# Side-chain replacements in a minibinder against allophanate hydrolase 2 subunit 1

The target is allophanate hydrolase 2 subunit 1 from Agarivorans, possibly a single domain of it.

Target sequence: MYCIDYVNEDSVLVSSISAPHCQALPDLANFLKNQLTNITDIIVASDTLLCIGNSQTQFESIGISVQQFEVQLSKRTSHQVFDIPVCYAEQLAPDLTAVAQQLQLSVNQAIELHKQSVYKVKMIGFMPGFTYLSGLNPQLKLPRKSTPLSKVPAGSLAIAEDMSAVYPSDSPGGWHIIGQSPIKLFDKHLDPMCPLTVGDQVRFVELSYKEFLSYGDSSD

Starting binder sequence: FSSFFLRLPLYDEDTGEYLGVFDPDFMAFIAKKIEDLRLNEEKTLRVEFPNGEVGIFRAKIMRLNPDTNRVQIYMDIDVPIETIRR

Predicted structure:
């Protein structure tokens, strides 16, 4: 499955962690060139394809064309639902109160809206294990923070635009931090290093702050 | 689907050279001198934040577009990000 992300006003990034989909990226590039007329450049890497348009580009057409190509490429659909434990306690959620205020919701309403959704892994990002999750409730849609953090801690639960994510590693970022997960979503010593793949489903399972602090202390 | 491009000053940490304006959520920057950059080049990058913090991380140049001066990078998480407050 290809993940499609709109990068600024003039570019679309197509990515996959699936070997068949990555191997087909040069063929996808040719397909897009044949289907679309307002493409300035297409750059193929090992696991990404960057499609660059202009002010005339209908970017939804790029997404549709990628989906058309994918139908031809893959008949296999294998979906797993992953339960990811998260805690929304204030100590772990520096932006949650501000997010709720901006959206004219109570904190509890924002938490319920976030945790009720079934998310889908749309894309793996430009750091290993960063999974972009589609399916954020539209009531939680808001732009990124204008002042990003220099270091978002690993495990941070975040929202921006119409997506959610859990940071796999410390990194800079401008998403709103609404909680934290106690589990590792990426470990370079494991195979696979990330348990999630594009197309997998995610549900967030709320922990109390006490459960978060003691996560993994008692066995099973 | 639209966002403004965050415009954080970006430097080459090893040389001190100003490279351009960076957006950490896109892992991309608008280069001052894109002709000095090379595909697949690895760099230690320094980004400055409005609150005075500095982030230092390692990345690889994945794409160069000389028409727009846009540079796409990929963050190396095997090297821990370093945060410094001045």
């Amino acid at each position: 499955m290809y993940c499609i992300d709109y990068v600024n006003e003039d570019s679309v990034l197509v990515s996959s962690i699936s070997a068949p989909h990555c191997q087909a990226l040069p063929d996808l590039a040719n397909f897009l060139k044949n289907q679309l007329t307002n493409i300035t450049d297409i750059i193929v890497a090992s696991d990404t394809l960057l499609c660059i348009g202009n002010s005339q580009t209908q970017f939804e057409s790029i997404g549709i064309s990628v989906q058309q190509f994918e139908v031809q490429l893959s008949k296999r659909t294998s979906h797993q639902v992953f339960d990811i434990p998260v805690c929304y306690a204030e100590q772990l959620a520096p932006d949650l109160t501000a997010v709720a205020q901006q959206l004219q919701l109570s904190v509890n309403q924002a938490i319920e809206l976030h945790k009720q959704s079934v998310y889908k892994v749309k894309m793996i990002g430009f750091m290993p294990g960063f999974t972009y999750l589609s399916g954020l409730n539209p009531q939680l849609k808001l732009p990124r923070k204008s002042t990003p953090l220099s270091k978002v801690p690993a495990g941070s639960l975040a929202i921006a635009e119409d997506m959610s994510a859990v940071y796999p590693s410390d990194s800079p970022g401008g998403w709103h931090i609404i909680g934290q997960s106690p589990i590792k979503l990426f470990d370079k010593h494991l195979d696979p290093m990330c348990p999630l793949t594009v197309g997998d489903q995610v549900r967030f399972v709320e922990l109390s702050y006490k459960e978060f602090l003691s996560y993994g202390d008692s066995s099973d | 689907f639209s966002s403004f491009f965050l415009r954080l000053p970006l430097y080459d940490e090893d040389t001190g050279e100003y490279l351009g304006v960076f957006d950490p959520d896109f892992m991309a920057f608008i280069a001052k001198k894109i002709e000095d950059l090379r595909l697949n080049e690895e760099k230690t990058l320094r980004v400055e934040f409005p609150n005075g913090e500095v982030g230092i991380f390692r990345a690889k140049i994945m794409r160069l577009n000389p028409d727009t001066n846009r540079v796409q990078i990929y963050m190396d998480i095997d090297v821990p990000i370093e945060t410094i407050r001045r």

All structures and binding effects described here come from computation rather than experiment.

## F to Y at position 26

The first variant changes F to Y at position 26, in a binder loop where the phenylalanine rests against target R144. It scores about level with the starting design, which remains the template, the best design so far and the basis for the next replacement. The binder shifts on the target, and the tyrosine only grazes target F126 and R144, so the added hydroxyl seems to offer nothing.

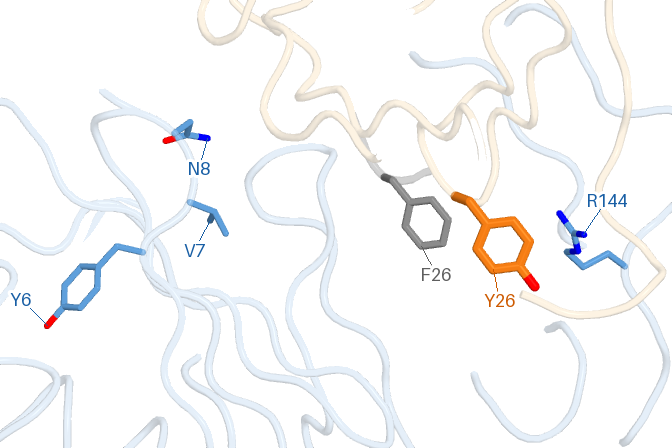
F to Y at position 26, with the old side chain in gray, the new one in orange, and target Y6, V7, N8 and R144 in blue. In every panel, a dashed line is a polar contact in that particular model; the description keeps to bonds found in a majority of the models.

## E to W at position 53

Binder E53, on a strand, lies against target S150 and hydrogen-bonds to it. With E to W at position 53, predicted binding is weaker. The calculation cannot place this variant reliably, so its contacts are unknown, but a bulky indole is plausibly a poor substitute for a carboxylate beside a serine.

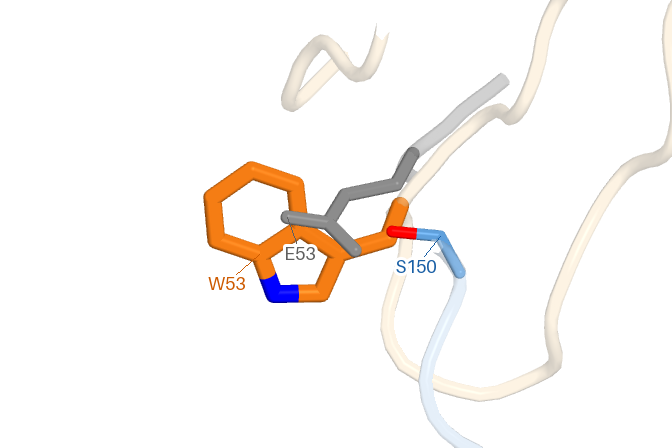
E to W at position 53, beside target S150.

## R to W at position 63

The next replacement, R to W at position 63, alters a strand residue that touches target L50. The variant scores below the template. Tryptophan might seem a natural partner for leucine, but no dependable arrangement of the complex emerges, and the contacts do not explain the loss.

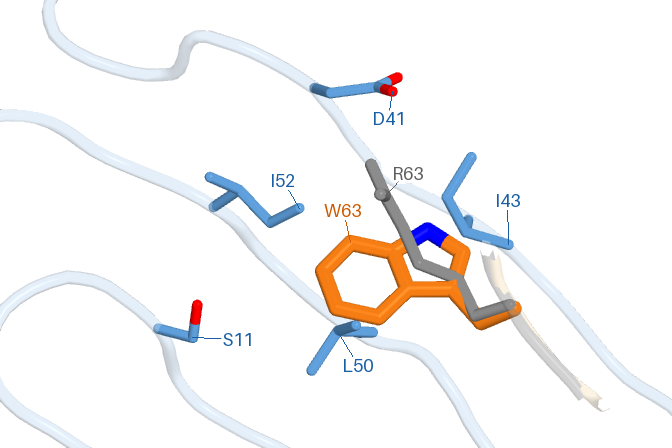
R to W at position 63, overlaid on the template's pose, with target S11, D41, I43, L50 and I52.

## D to E at position 25

Binder D25 reaches from a loop to form a salt bridge with target R144 and a hydrogen bond to the backbone of G174, also touching G173 and W175. Changing D to E at position 25 keeps the charge and adds one methylene. This is computed to be unfavorable, and the binding mode becomes uncertain. Charge alone is apparently not enough: aspartate's short reach may be what lets it meet both the arginine and the backbone.

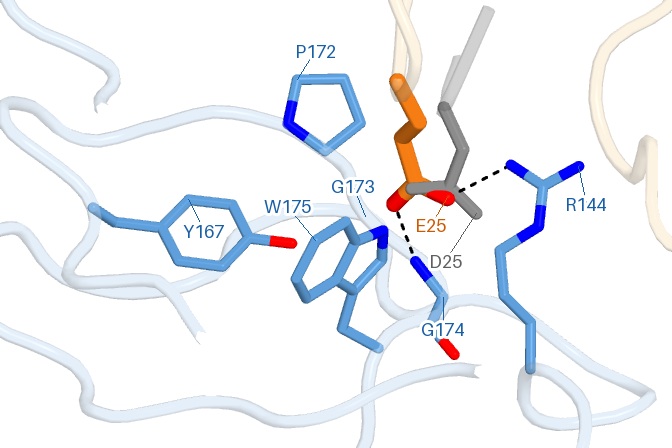
D to E at position 25, among target R144, Y167, P172, G173, G174 and W175.

## I to H at position 73

On a binder strand, I73 makes only glancing contact with target F126. The variant with I to H at position 73 underperforms in silico and has no well-defined placement. Isoleucine suits strands, so the cost may lie in the binder's own structure.

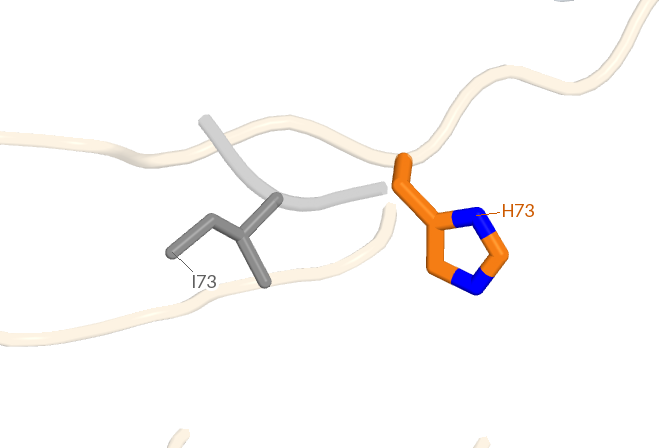
I to H at position 73, overlaid on the template's pose.

## D to Y at position 25

Replacing D with Y at position 25 puts an aromatic ring where the aspartate engages target R144 and the G174 backbone. The calculation disfavors it and yields no trustworthy complex. Together with the glutamate result, this suggests that the site needs a side chain both short and acidic.

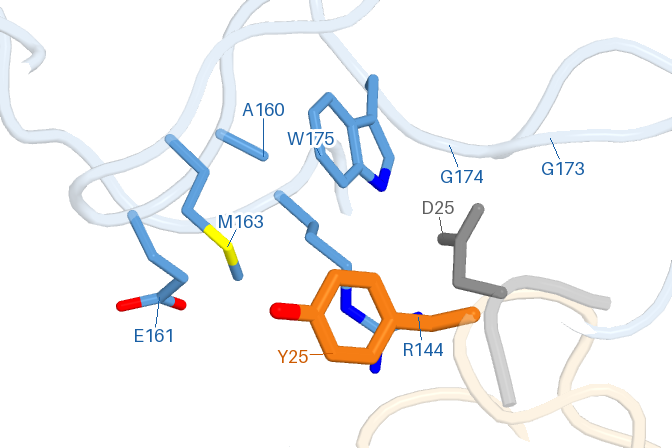
D to Y at position 25, overlaid on the template's pose, with target residues including R144, E161, G174 and W175.

## I to W at position 73

With I to W at position 73, the strand residue that brushes target F126 stays hydrophobic but grows considerably. Predicted binding weakens, and the binder's position is unresolved. Since histidine also loses ground, isoleucine's branched aliphatic shape may matter, though no contact establishes this.

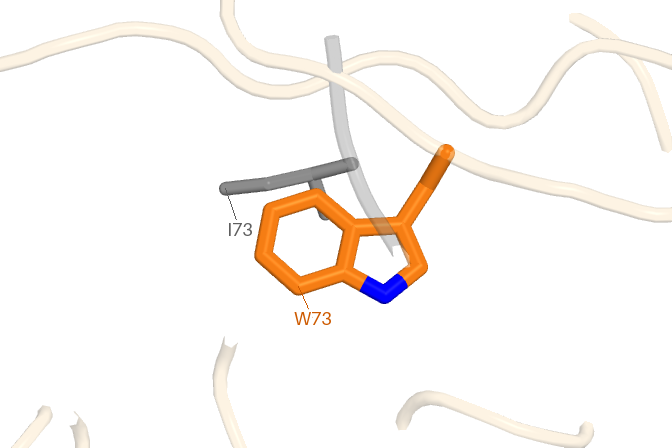
I to W at position 73, superimposed on the template's pose.

## S to R at position 3

In the binder's N-terminal loop, S3 lies just within reach of target E161. Changing S to R at position 3 brings a positive charge near that acid. The variant scores below the template. Its modelled placement is too uncertain to show whether a salt bridge forms, and the cause remains open.

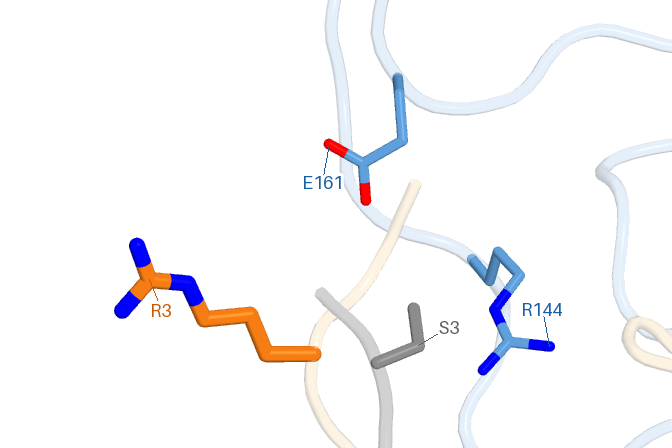
S to R at position 3, with target R144 and E161.

## M to W at position 75

Binder M75, on a strand, shares a backbone-to-backbone hydrogen bond with target F126 and nestles against M127 and S171. The replacement M to W at position 75 is computed to be unfavorable, leaving no reliable geometry to inspect. A rigid indole may not fit where flexible methionine lets the two backbones meet.

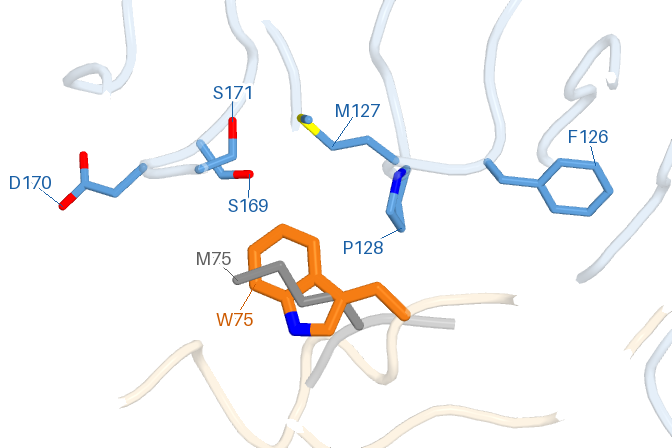
M to W at position 75, with target F126, M127, P128, S169, D170 and S171.

## E to Q at position 53

Changing E to Q at position 53 removes the charge from the hydrogen-bond partner of target S150 while nearly preserving its shape. This variant underperforms in silico, with no settled binding mode. As both glutamine and tryptophan fall short, the carboxylate itself probably matters, perhaps as the better hydrogen-bond acceptor.

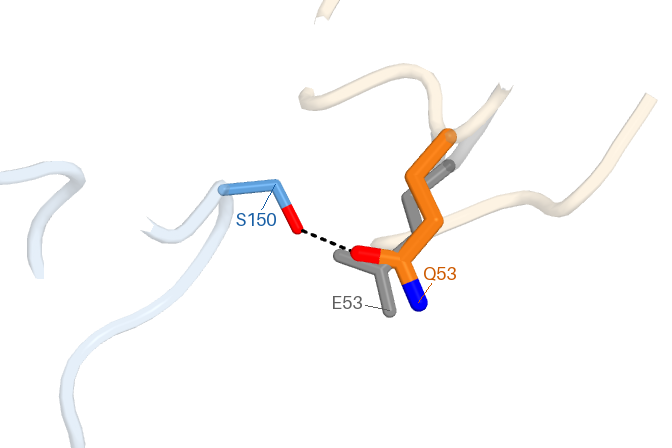
E to Q at position 53, beside target S150.

## R to Q at position 70

Binder R70 sits on a strand and has no lasting contact with the target. With R to Q at position 70, predicted binding is weaker. The complex is poorly defined, and the interface contacts offer no explanation. The starting design is still the template.

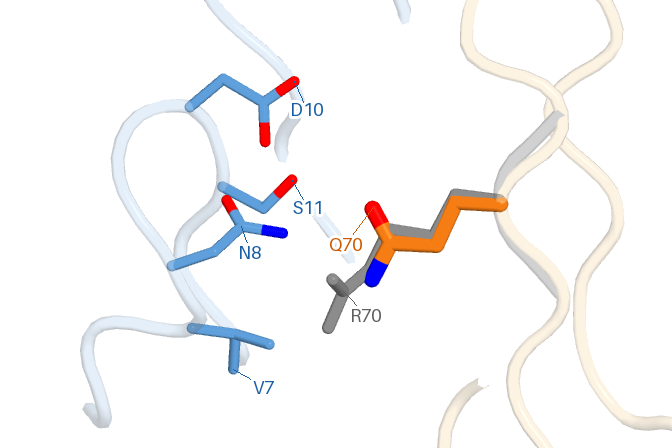
R to Q at position 70, overlaid on the template's pose, with target V7, N8, D10 and S11.

## G to S at position 55

Binder G55 is another strand residue without a consistent target partner. The variant with G to S at position 55 scores above the template and takes its place. The serine hydrogen-bonds to the backbone of target S150, and binder T83 now touches S150 too. Meanwhile, binder E53 loses its packing against S150, and binder D25 its contact with target G173. The new hydrogen bond likely outweighs these losses, and replacing glycine may also steady the strand.

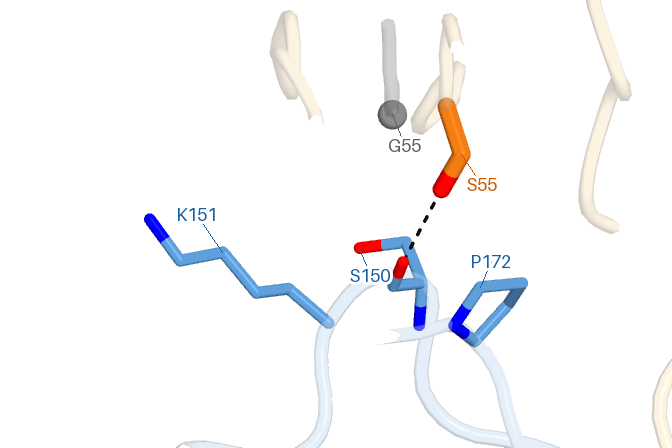
G to S at position 55, with target S150, K151 and P172.

## M to L at position 62

On the template carrying S55, M to L at position 62 changes a strand residue that makes no persistent contact with the target. The calculation favors the replacement, and it is carried forward. The leucine settles against target F126, while binder F4 gains packing on target R144 and binder D25 recovers its contact with target G173. Being branched and less flexible than methionine, leucine probably presents a steadier hydrophobic surface to the phenyl ring.

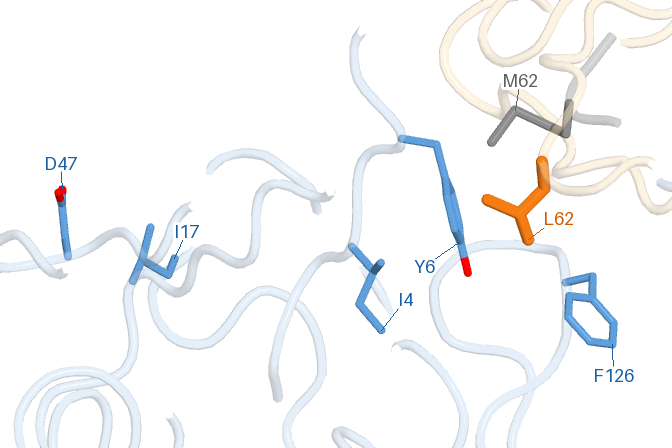
M to L at position 62, with target I4, Y6, I17, D47 and F126.

## Q to Y at position 72

Binder Q72 leans on target F126 from a strand. With Q to Y at position 72, the variant scores far below the template. The tyrosine still touches F126, but binder M75 loses its backbone hydrogen bond to that residue, and binder Y74 loses contact with target M127. The larger ring seems to hold the chains apart where their backbones would otherwise pair.

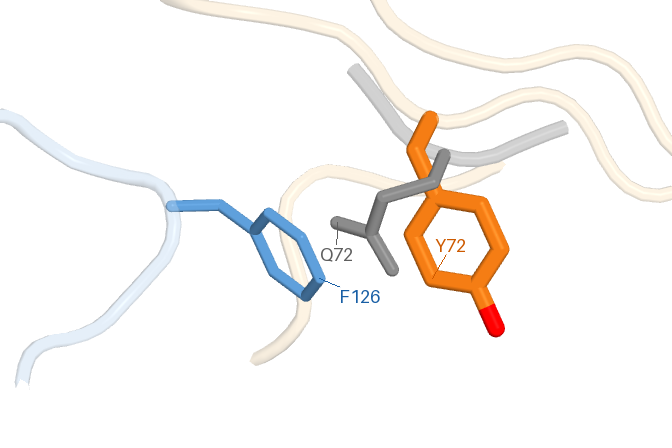
Q to Y at position 72, beside target F126.

## D to P at position 78

Binder D78, in a loop, forms a salt bridge with target K188. Changing D to P at position 78 makes predicted binding much weaker, and the binder can no longer be placed with confidence. Proline both removes the charge and restricts the backbone, and either could be responsible.

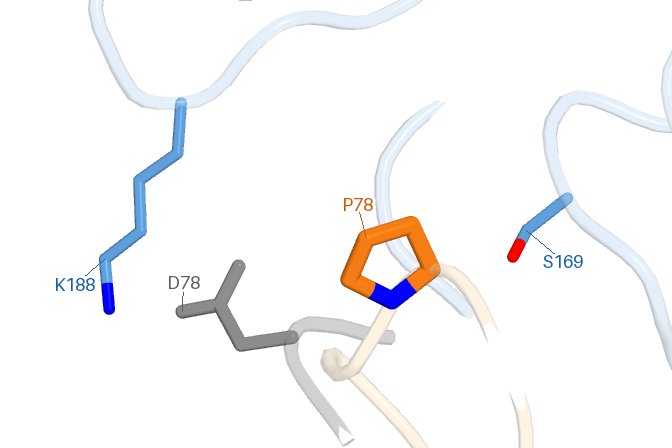
D to P at position 78, overlaid on the template's pose, with target S169 and K188.

## L to Y at position 6

Binder L6, in the N-terminal loop, lies along target R144, S146 and P148. The variant with L to Y at position 6 outperforms the template in silico by a wide margin and becomes the new template. The tyrosine contacts target R144, K145, P148 and G174, hydrogen-bonding to the backbones of K145 and G174.

Nearby, binder S2 now touches and hydrogen-bonds to target R144, and the backbone of binder D25 bonds to target Y132, although binder F1 leaves target E161. Tyrosine probably suits this spot because it keeps a broad packing surface while adding a hydroxyl that can pair with exposed backbone between two target loop segments.

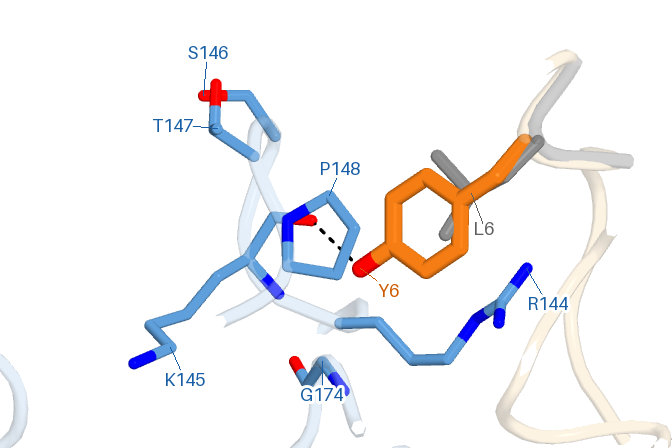
L to Y at position 6, with target R144, K145, S146, T147, P148 and G174.

## I to W at position 77

From a binder loop, I77 fits against target P128, S169 and F186. The replacement I to W at position 77 is strongly disfavored by the calculation. Tryptophan keeps P128 and F186 and reaches target K188 and M193, but the binder moves. Target F126 loses both its contact with binder L62 and its backbone hydrogen bond with binder M75. The extra bulk appears to gain local contact at the expense of the fit around F126.

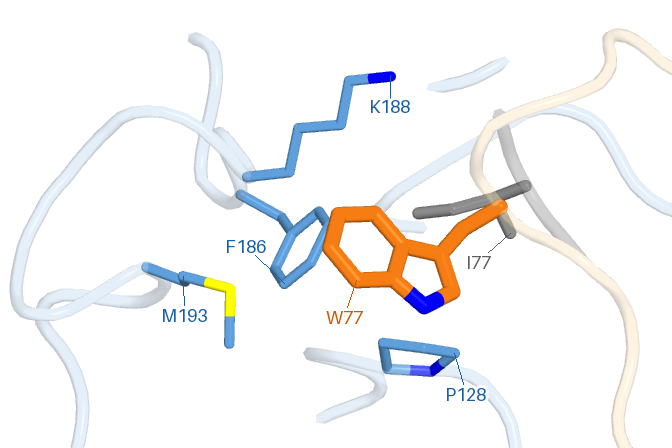
I to W at position 77, with the template overlaid on the variant's pose, near target P128, F186, K188 and M193.

## Y to D at position 6

Changing Y to D at position 6 puts a short acid in place of the ring that touches target R144 and P148 and bonds to the K145 and G174 backbones. The variant scores below the template. The aspartate finds no stable partner, binder S2 lets go of target R144, and binder F4 loses its backbone hydrogen bond to that arginine. Of the side chains tried here, only tyrosine combines a large packing surface with a far-reaching polar group, which likely explains its advantage.

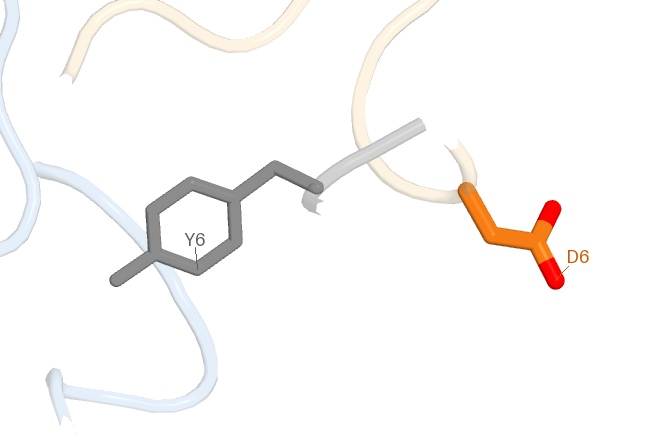
Y to D at position 6, with the template overlaid on the variant's pose.

## The design with G to S at position 55, M to L at position 62 and L to Y at position 6

The best design overall carries these three replacements. Its predicted binding is far stronger than that of the starting design, and its interface is modelled with confidence.

Final binder sequence: FSSFFYRLPLYDEDTGEYLGVFDPDFMAFIAKKIEDLRLNEEKTLRVEFPNGEVSIFRAKILRLNPDTNRVQIYMDIDVPIETIRR

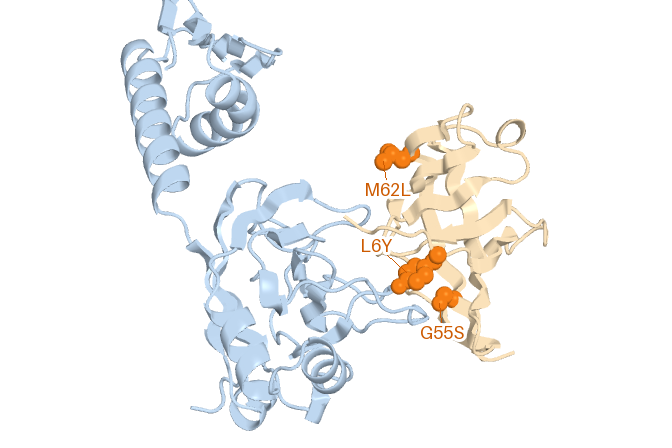
The whole final complex, with the target in pale blue, the binder in pale orange, and the side chains that differ from the start as orange spheres.

## What the predictions favor against this target

The site is made mostly of target loops, and the predictions favor side chains that hydrogen-bond to their exposed backbone. Around target R144 and G174, that means tyrosine at binder position 6 and aspartate at 25, with binder D23 and D25 both pairing with the arginine. At target S150, they favor glutamate at binder position 53 and a small hydroxyl-bearing serine at 55.

Around target F126, the preference is for moderately sized side chains that leave the backbone hydrogen bond from binder M75 intact: leucine at 62, glutamine at 72, methionine at 75 and isoleucine at 77. Aspartate at binder position 78, facing target K188, is much preferred to proline.

The main thing to avoid is aromatic bulk that disturbs this fit, as at binder positions 72 and 77, where a ring touches the target yet the backbone pairing is lost. Even conservative replacements of the acids at 25 and 53 are computed to be unfavorable. Nor does sparse contact make a position free to change, since the predictions prefer binder S3, R63, R70 and I73 to every alternative tried.